Mutations in a minibinder designed against prefoldin subunit 3

The surface of prefoldin subunit 3 covered by the binder had two main parts: a pair of long helices mixing hydrophobic and charged side chains, and a short stretch of β-structure with an exposed edge. The 84-residue binder laid an N-terminal strand along that edge and two helices across the target's helices. All structures and binding outcomes described here were predicted by computer, and none was measured.

Target sequence: MQKPGNETADVVLKRLDEQYQKYKFMELNLSQKKRRLKSQIPEIKQTLEILKHMQKKKGTTGPMETRFLLADNLYCKASVPPTDKVCLWLGANVMLEYDIDEAQALLEKNLSTATRNLESTEQDLDFLRDQFTTTEVSILLW

Starting binder: QFVLPLSNLVGNAIEDMITANMFFAFYEEMAREAADDDDDDDDAASDRRRRRLRFFKSMAERQMDEAESQMRDLAEEIRRRAVV

Each variant was built on, and compared with, the best design so far, called the working design. Mutations always refer to the binder. Because they came in groups, the explanations are inferences.

The first variant, Phe26Arg + Arg52Ser + Leu74Thr, made the modelled interface deteriorate. In the binder's first helix, Phe26 had rested against target Lys22, Phe25 and Met26. Arginine lost Lys22, perhaps because their charges repel. In the second helix, Ser52 kept a hydrogen bond to target Tyr23 but no longer reached Gln131, and Thr74 gave up a faint contact with target Leu90.

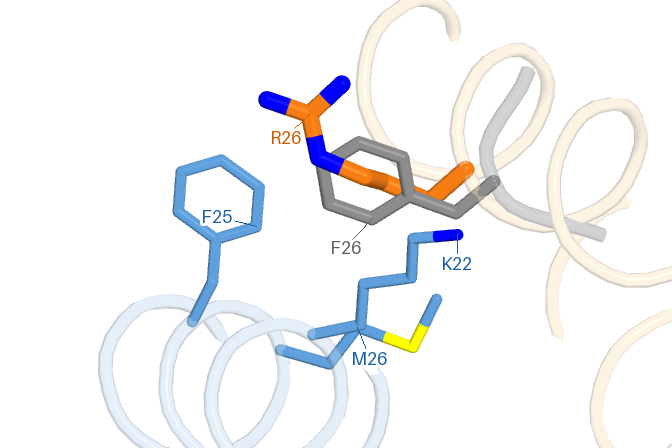
Phe26Arg beside target Lys22, Phe25 and Met26, with the old side chain in gray, the new one in orange and target residues in blue. Here and below, any dashes link polar atoms that lie close in one sampled model; a bond that most other predictions lack is treated as absent in the text.

With Phe23Pro + Glu33Lys + Phe56Tyr + Arg81Glu, the modelled interface deteriorated severely. No reliable placement of the binder emerged, so only the old contacts offered clues. Binder Phe23 and Phe56 had flanked target Met26, and proline probably disrupted the first helix. The charge reversals also removed the partners of target Lys22 and Glu102, which had formed salt bridges with binder Glu33 and Arg81, respectively.

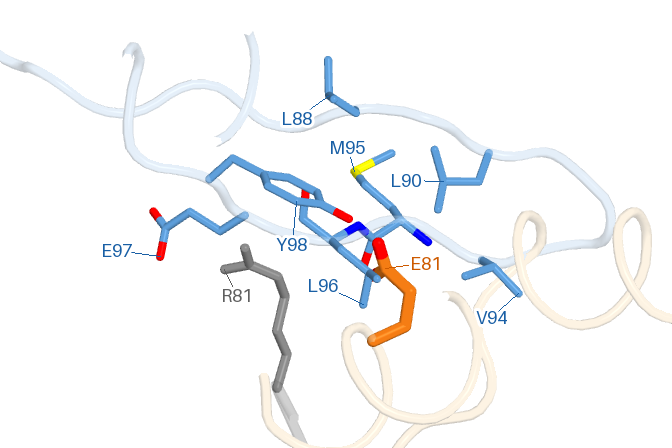
Arg81Glu, with the variant laid onto the earlier design's pose, near target Leu96, Glu97 and Tyr98.

The modelled interface deteriorated with Phe26Tyr + Phe55Trp + Leu74Ala + Ile78Leu. Like arginine, Tyr26 lost target Lys22, and shortening residue 74 again removed the slight contact with target Leu90. Either could have mattered. Trp55 additionally reached target Leu128, while Leu78 stayed against target Val94.

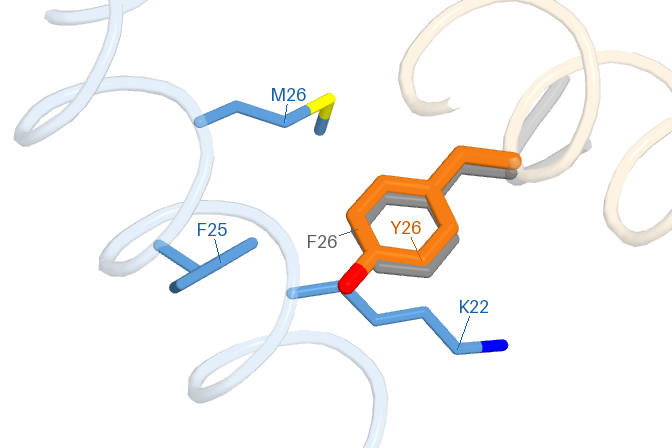
Phe26Tyr with target Lys22, Phe25 and Met26.

Phe2Ile + Asp16Glu + Phe55Leu + Glu66Gln left the modelled interface essentially unchanged. In the strand, Ile2 retained target Met54 and the backbone bond to Cys87, and Glu16 preserved the salt bridge to target Arg36. Leu55 kept target Phe127 but lost Asp124. Gln66 exchanged a salt bridge with target Lys33 for hydrogen bonds to Lys33 and Ser120, suggesting that charge was dispensable there.

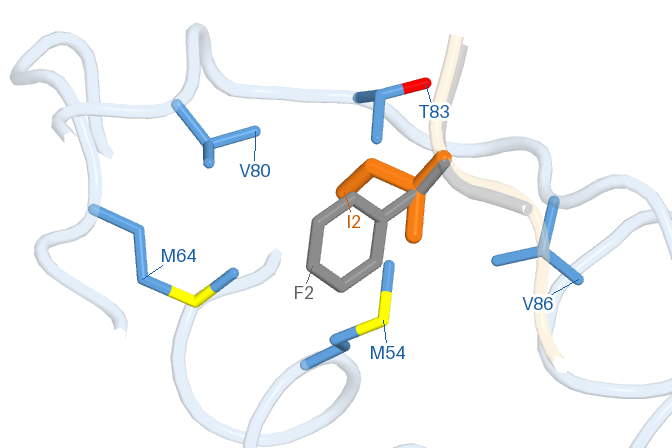
Phe2Ile among target Met54, Val80 and Val86.

Leu4Pro + Met30Leu + Arg62Lys brought a deterioration in the modelled interface. Leu4 had nestled against target Thr47, Leu51 and Leu88 while its backbone paired with Cys87 and Trp89. Proline, which has no amide hydrogen to donate, kept none of this, and neighboring binder Val3 lost its contacts too. Broken strand pairing seemed the likeliest cause, since Lys62 still bridged to target Asp124 and residue 30 remained marginal.

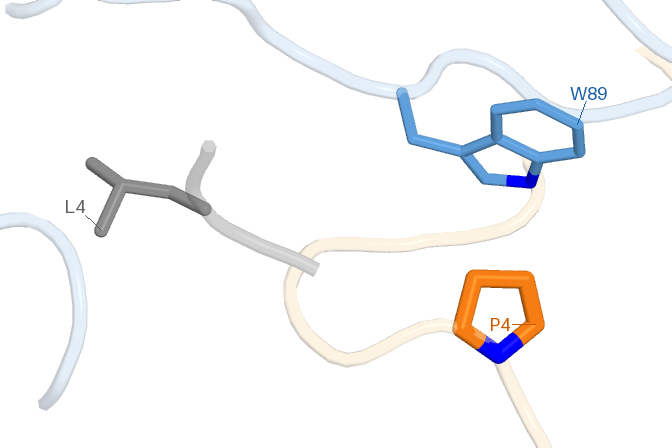
Leu4Pro near target Trp89, with the old binder laid onto the new pose.

The modelled interface held steady under Leu4Val + Pro5Gln + Leu6Phe + Phe55Asn. Val4 touched less of the target than leucine but preserved the backbone pairing. Gln5 leaned on target Trp89, and Phe6, in the following loop, spread over target Ile44, Leu90, Leu107 and Asn110 and made a backbone bond to Trp89. These gains may have offset the smaller side chains at 4 and 55.

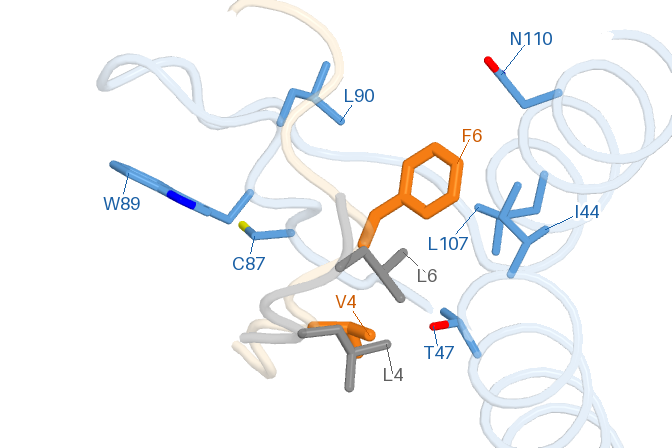
Leu4Val and Leu6Phe with target Ile44, Thr47, Trp89, Leu90 and Leu107.

Phe23Tyr + Arg52Gln + Arg81Lys made no appreciable difference to the modelled interface. Tyr23 kept a ring against target Phe25, Met26 and Asn29, though it lost Leu30. Gln52 still touched target Gln131 without arginine's hydrogen bonds. Lys81, near the end of the second helix, reproduced the old contacts, including the salt bridge to target Glu102.

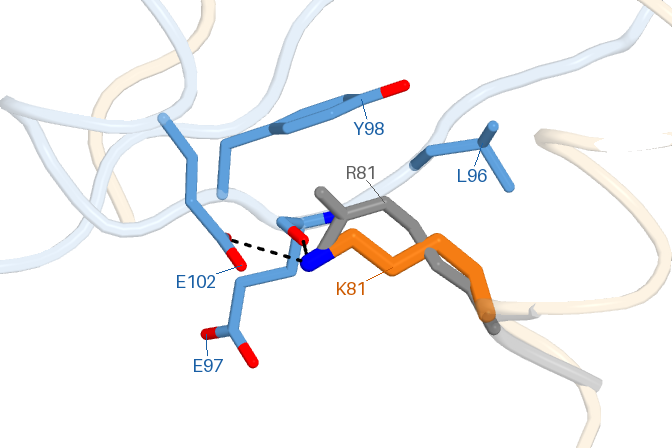
Arg81Lys with target Leu96, Glu97, Tyr98 and Glu102.

With Leu9Asn + Gly11Glu + Arg81His, the modelled interface improved, and this variant became the working design. Gly11, at the start of the first helix, had made no lasting contact. Glutamate lay against target Gly91 and Ala92 and hydrogen-bonded to the Ala92 backbone, a plausible source of the gain. Asn9 still touched target Leu90 but lost its backbone bond. His81 stayed against target Leu96 and Tyr98 without bridging to Glu102, so that salt bridge was evidently not essential.

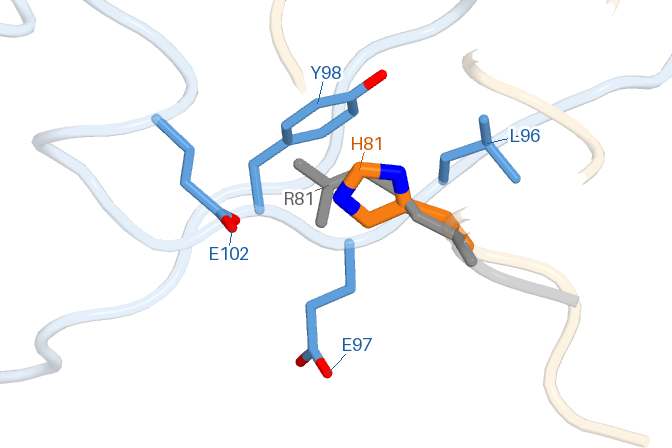
Arg81His with target Leu96, Glu97, Tyr98 and Glu102.

Under Asn12Glu + Phe55Ile + Met59Asn, the modelled interface deteriorated. This happened although Glu12 gained a salt bridge to target Arg36 and a hydrogen bond to Gln40. Ile55 lost target Asp124, but leucine and asparagine had done so without evident harm. Asn59 still touched Asp124, though a short polar side chain may have suited the hydrophobic surroundings less than methionine. The contacts did not settle the cause.

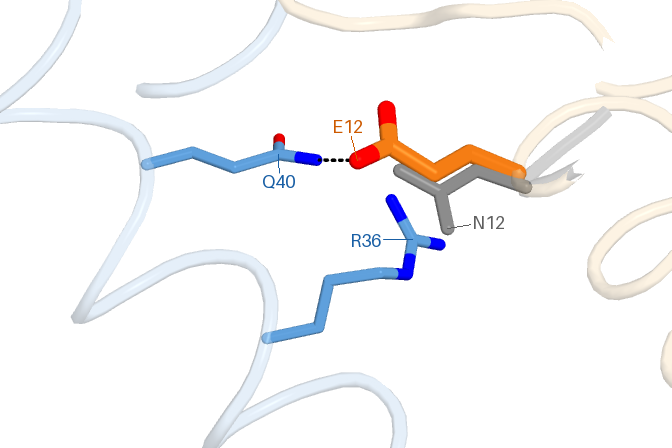
Asn12Glu with target Arg36 and Gln40.

Phe2Leu + Leu6Ala + Arg80Asn left the modelled interface much as it was. Leu2 lost target Phe68 but kept Met54, Val80 and the strand pairing. Ala6 retained the backbone bond to target Trp89 and added one to Asn110, so bulk appeared unnecessary there. Residue 80 made no stable contact in either form.

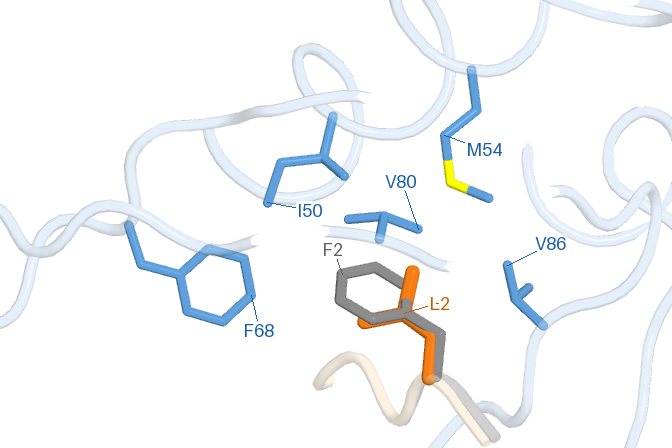
Phe2Leu among target Ile50, Met54, Phe68, Val80 and Val86.

Met30Pro + Asp43Ile + Met59Ile + Glu66Ile caused the modelled interface to deteriorate. Ile59 gained target Met26 and Leu128, but Ile66 could offer target Lys33 neither a salt bridge nor a hydrogen bond. Pro30 lost methionine's faint contacts and may have distorted the first helix. Loop residue 43 stayed clear of the target.

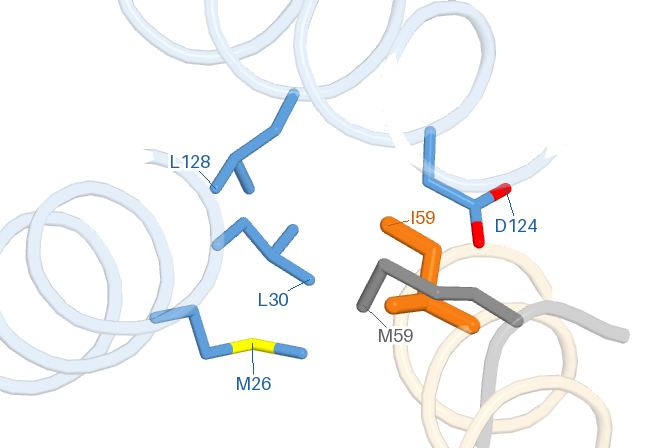
Met59Ile with target Met26, Leu30, Asp124 and Leu128.

Little changed in the modelled interface with Asn9Ser + Phe26Met + Asp41Pro + Phe56Val. Unlike arginine and tyrosine, Met26 preserved contact with target Lys22, along with Phe25. Val56 retained only target Met26, but binder Met30 now touched target Lys22 and Tyr23, possibly compensating. Ser9 merely grazed target Leu90, and Pro41 lay in a loop off the interface.

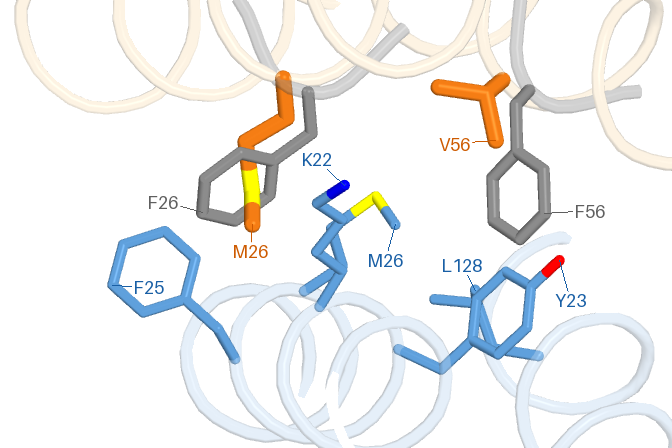
Phe26Met and Phe56Val with target Lys22, Tyr23, Phe25, Met26 and Leu128.

For Glu15Asp + Phe23Tyr + Arg49His, the modelled interface was again comparable. The shorter Asp15 lost a hydrogen bond to target Gln32, and residue 49 remained out of contact. Tyr23 covered only target Phe25 and Met26, yet a ring in that position still seemed sufficient.

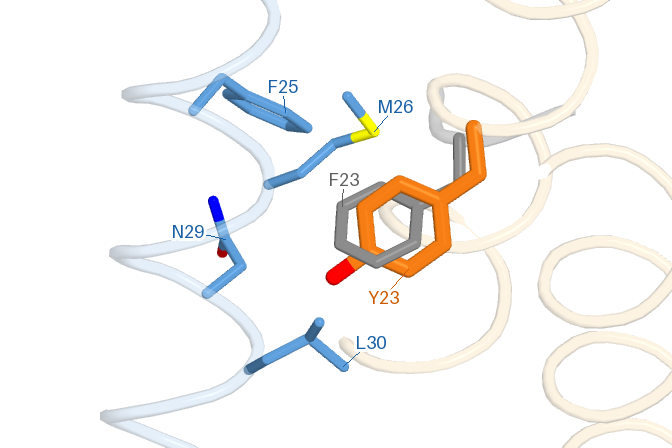
Phe23Tyr with target Phe25, Met26, Asn29 and Leu30.

The modelled interface deteriorated with Leu6Val + Phe23Met + Phe55Tyr + Glu77Leu. Val6 lost the backbone bond to target Trp89, perhaps because branching next to the backbone constrained the loop. Met23 lost target Phe25 and Asn29, and Leu77 could not hydrogen-bond to target Tyr98. A new hydrogen bond from Tyr55 to target Asp124 did not make up the difference.

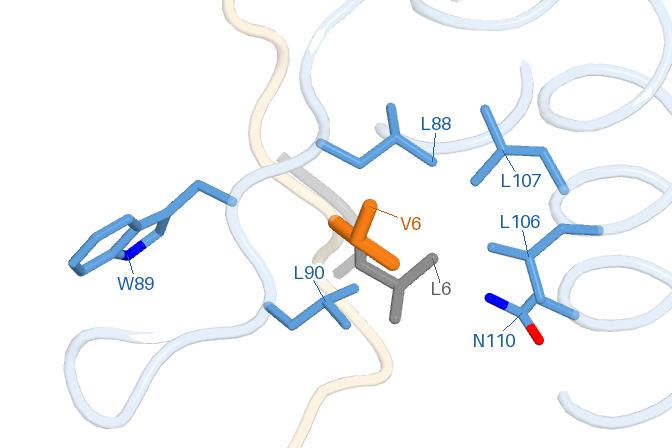
Leu6Val with target Leu88, Trp89, Leu90, Leu106, Leu107 and Asn110.

Leu6Ser + Ser7Gly + Gln63Glu + Glu66Gln improved the modelled interface and was carried forward as the working design. Ser6 kept the backbone bond to target Trp89, added a side-chain hydrogen bond to the same residue's backbone, and bonded through its own backbone to Asn110. Gly7 gave up contacts with target Gln40 but may have let the loop settle. The salt bridge to target Lys33 passed to Glu63, despite the like charge of target Asp124 nearby, while Gln66 hydrogen-bonded to Lys33 and Ser120.

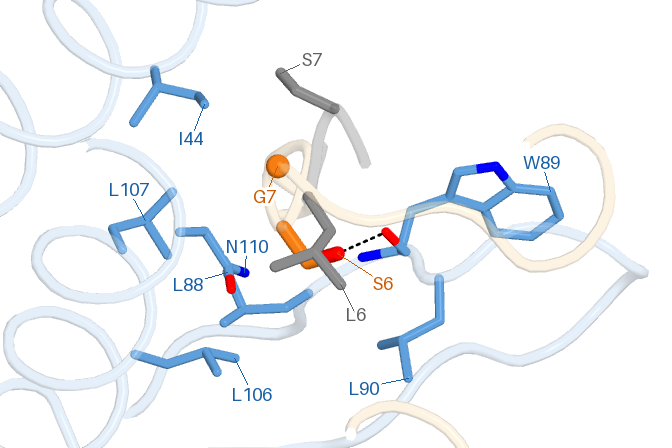
Leu6Ser and Ser7Gly with target Ile44, Leu88, Trp89, Leu90 and Asn110.

With Gly7Ala + Val10Ser + Thr19Asp + Phe23Met, the modelled interface deteriorated. Ala7 gained target Gln40 and Ile44, but Ser10 lost valine's backbone bond to target Leu90 and its firm contact with Ala92. Asp19 lost the hydrogen bond to target Asn29. Met23 once more failed to reach target Phe25, consistent with a preference for an aromatic ring.

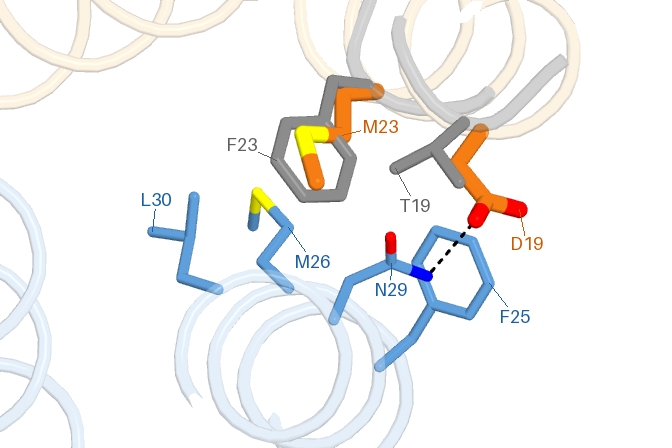
Phe23Met and Thr19Asp with target Phe25, Met26, Asn29 and Leu30.

Ser6Ile + Phe55Thr + His81Trp led the modelled interface to deteriorate. Ile6 gained target Leu107 but lost its hydrogen bonds to Trp89, echoing the similarly branched valine. Thr55 kept only target Phe127. The bulky Trp81 held target Leu96 while losing Tyr98 and a hydrogen bond to the Glu97 backbone.

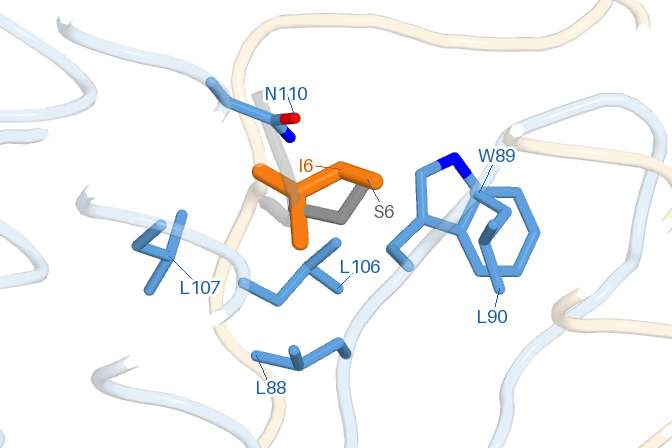
Ser6Ile with target Leu88, Trp89, Leu90, Leu107 and Asn110.

The best design overall therefore carried Leu6Ser + Ser7Gly + Leu9Asn + Gly11Glu + Gln63Glu + Glu66Gln + Arg81His. Its interface was predicted with confidence and improved on that of the starting binder.

Final binder: QFVLPSGNNVENAIEDMITANMFFAFYEEMAREAADDDDDDDDAASDRRRRRLRFFKSMAEREMDQAESQMRDLAEEIRRHAVV

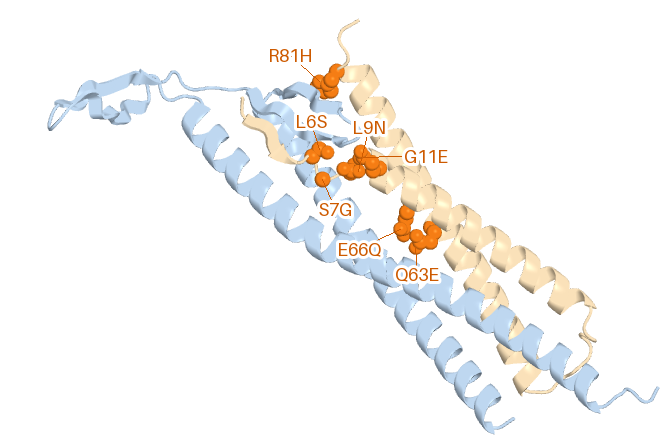
The whole final complex, with the target in pale blue, the binder in pale orange and side chains that differ from the start as orange spheres.

The predictions favored a binder whose backbone paired with the target's strand edge at Cys87, Trp89 and Leu90. That went with hydrophobic residues at binder positions 2, 4 and 10, serine and glycine at 6 and 7, and glutamate at 11 reaching the backbone of target Ala92. Against the target's helices, they favored an aromatic ring at binder 23 covering target Phe25 and Met26, phenylalanine or methionine at 26, and methionine at 59. Hydrophobic contact from binder 56 completed that patch, while 55 showed no simple rule.

Around these, the favored design offered an acid at binder 16 to target Arg36, a base at 62 to target Asp124, and glutamate and glutamine at 63 and 66 to target Lys33. Binder Glu77 and His81 met target Tyr98. The predictions argued against proline at binder 4 or within the first helix, valine or isoleucine at 6, methionine at 23, arginine or tyrosine at 26, and shortening Leu74, although each was tested only alongside other mutations.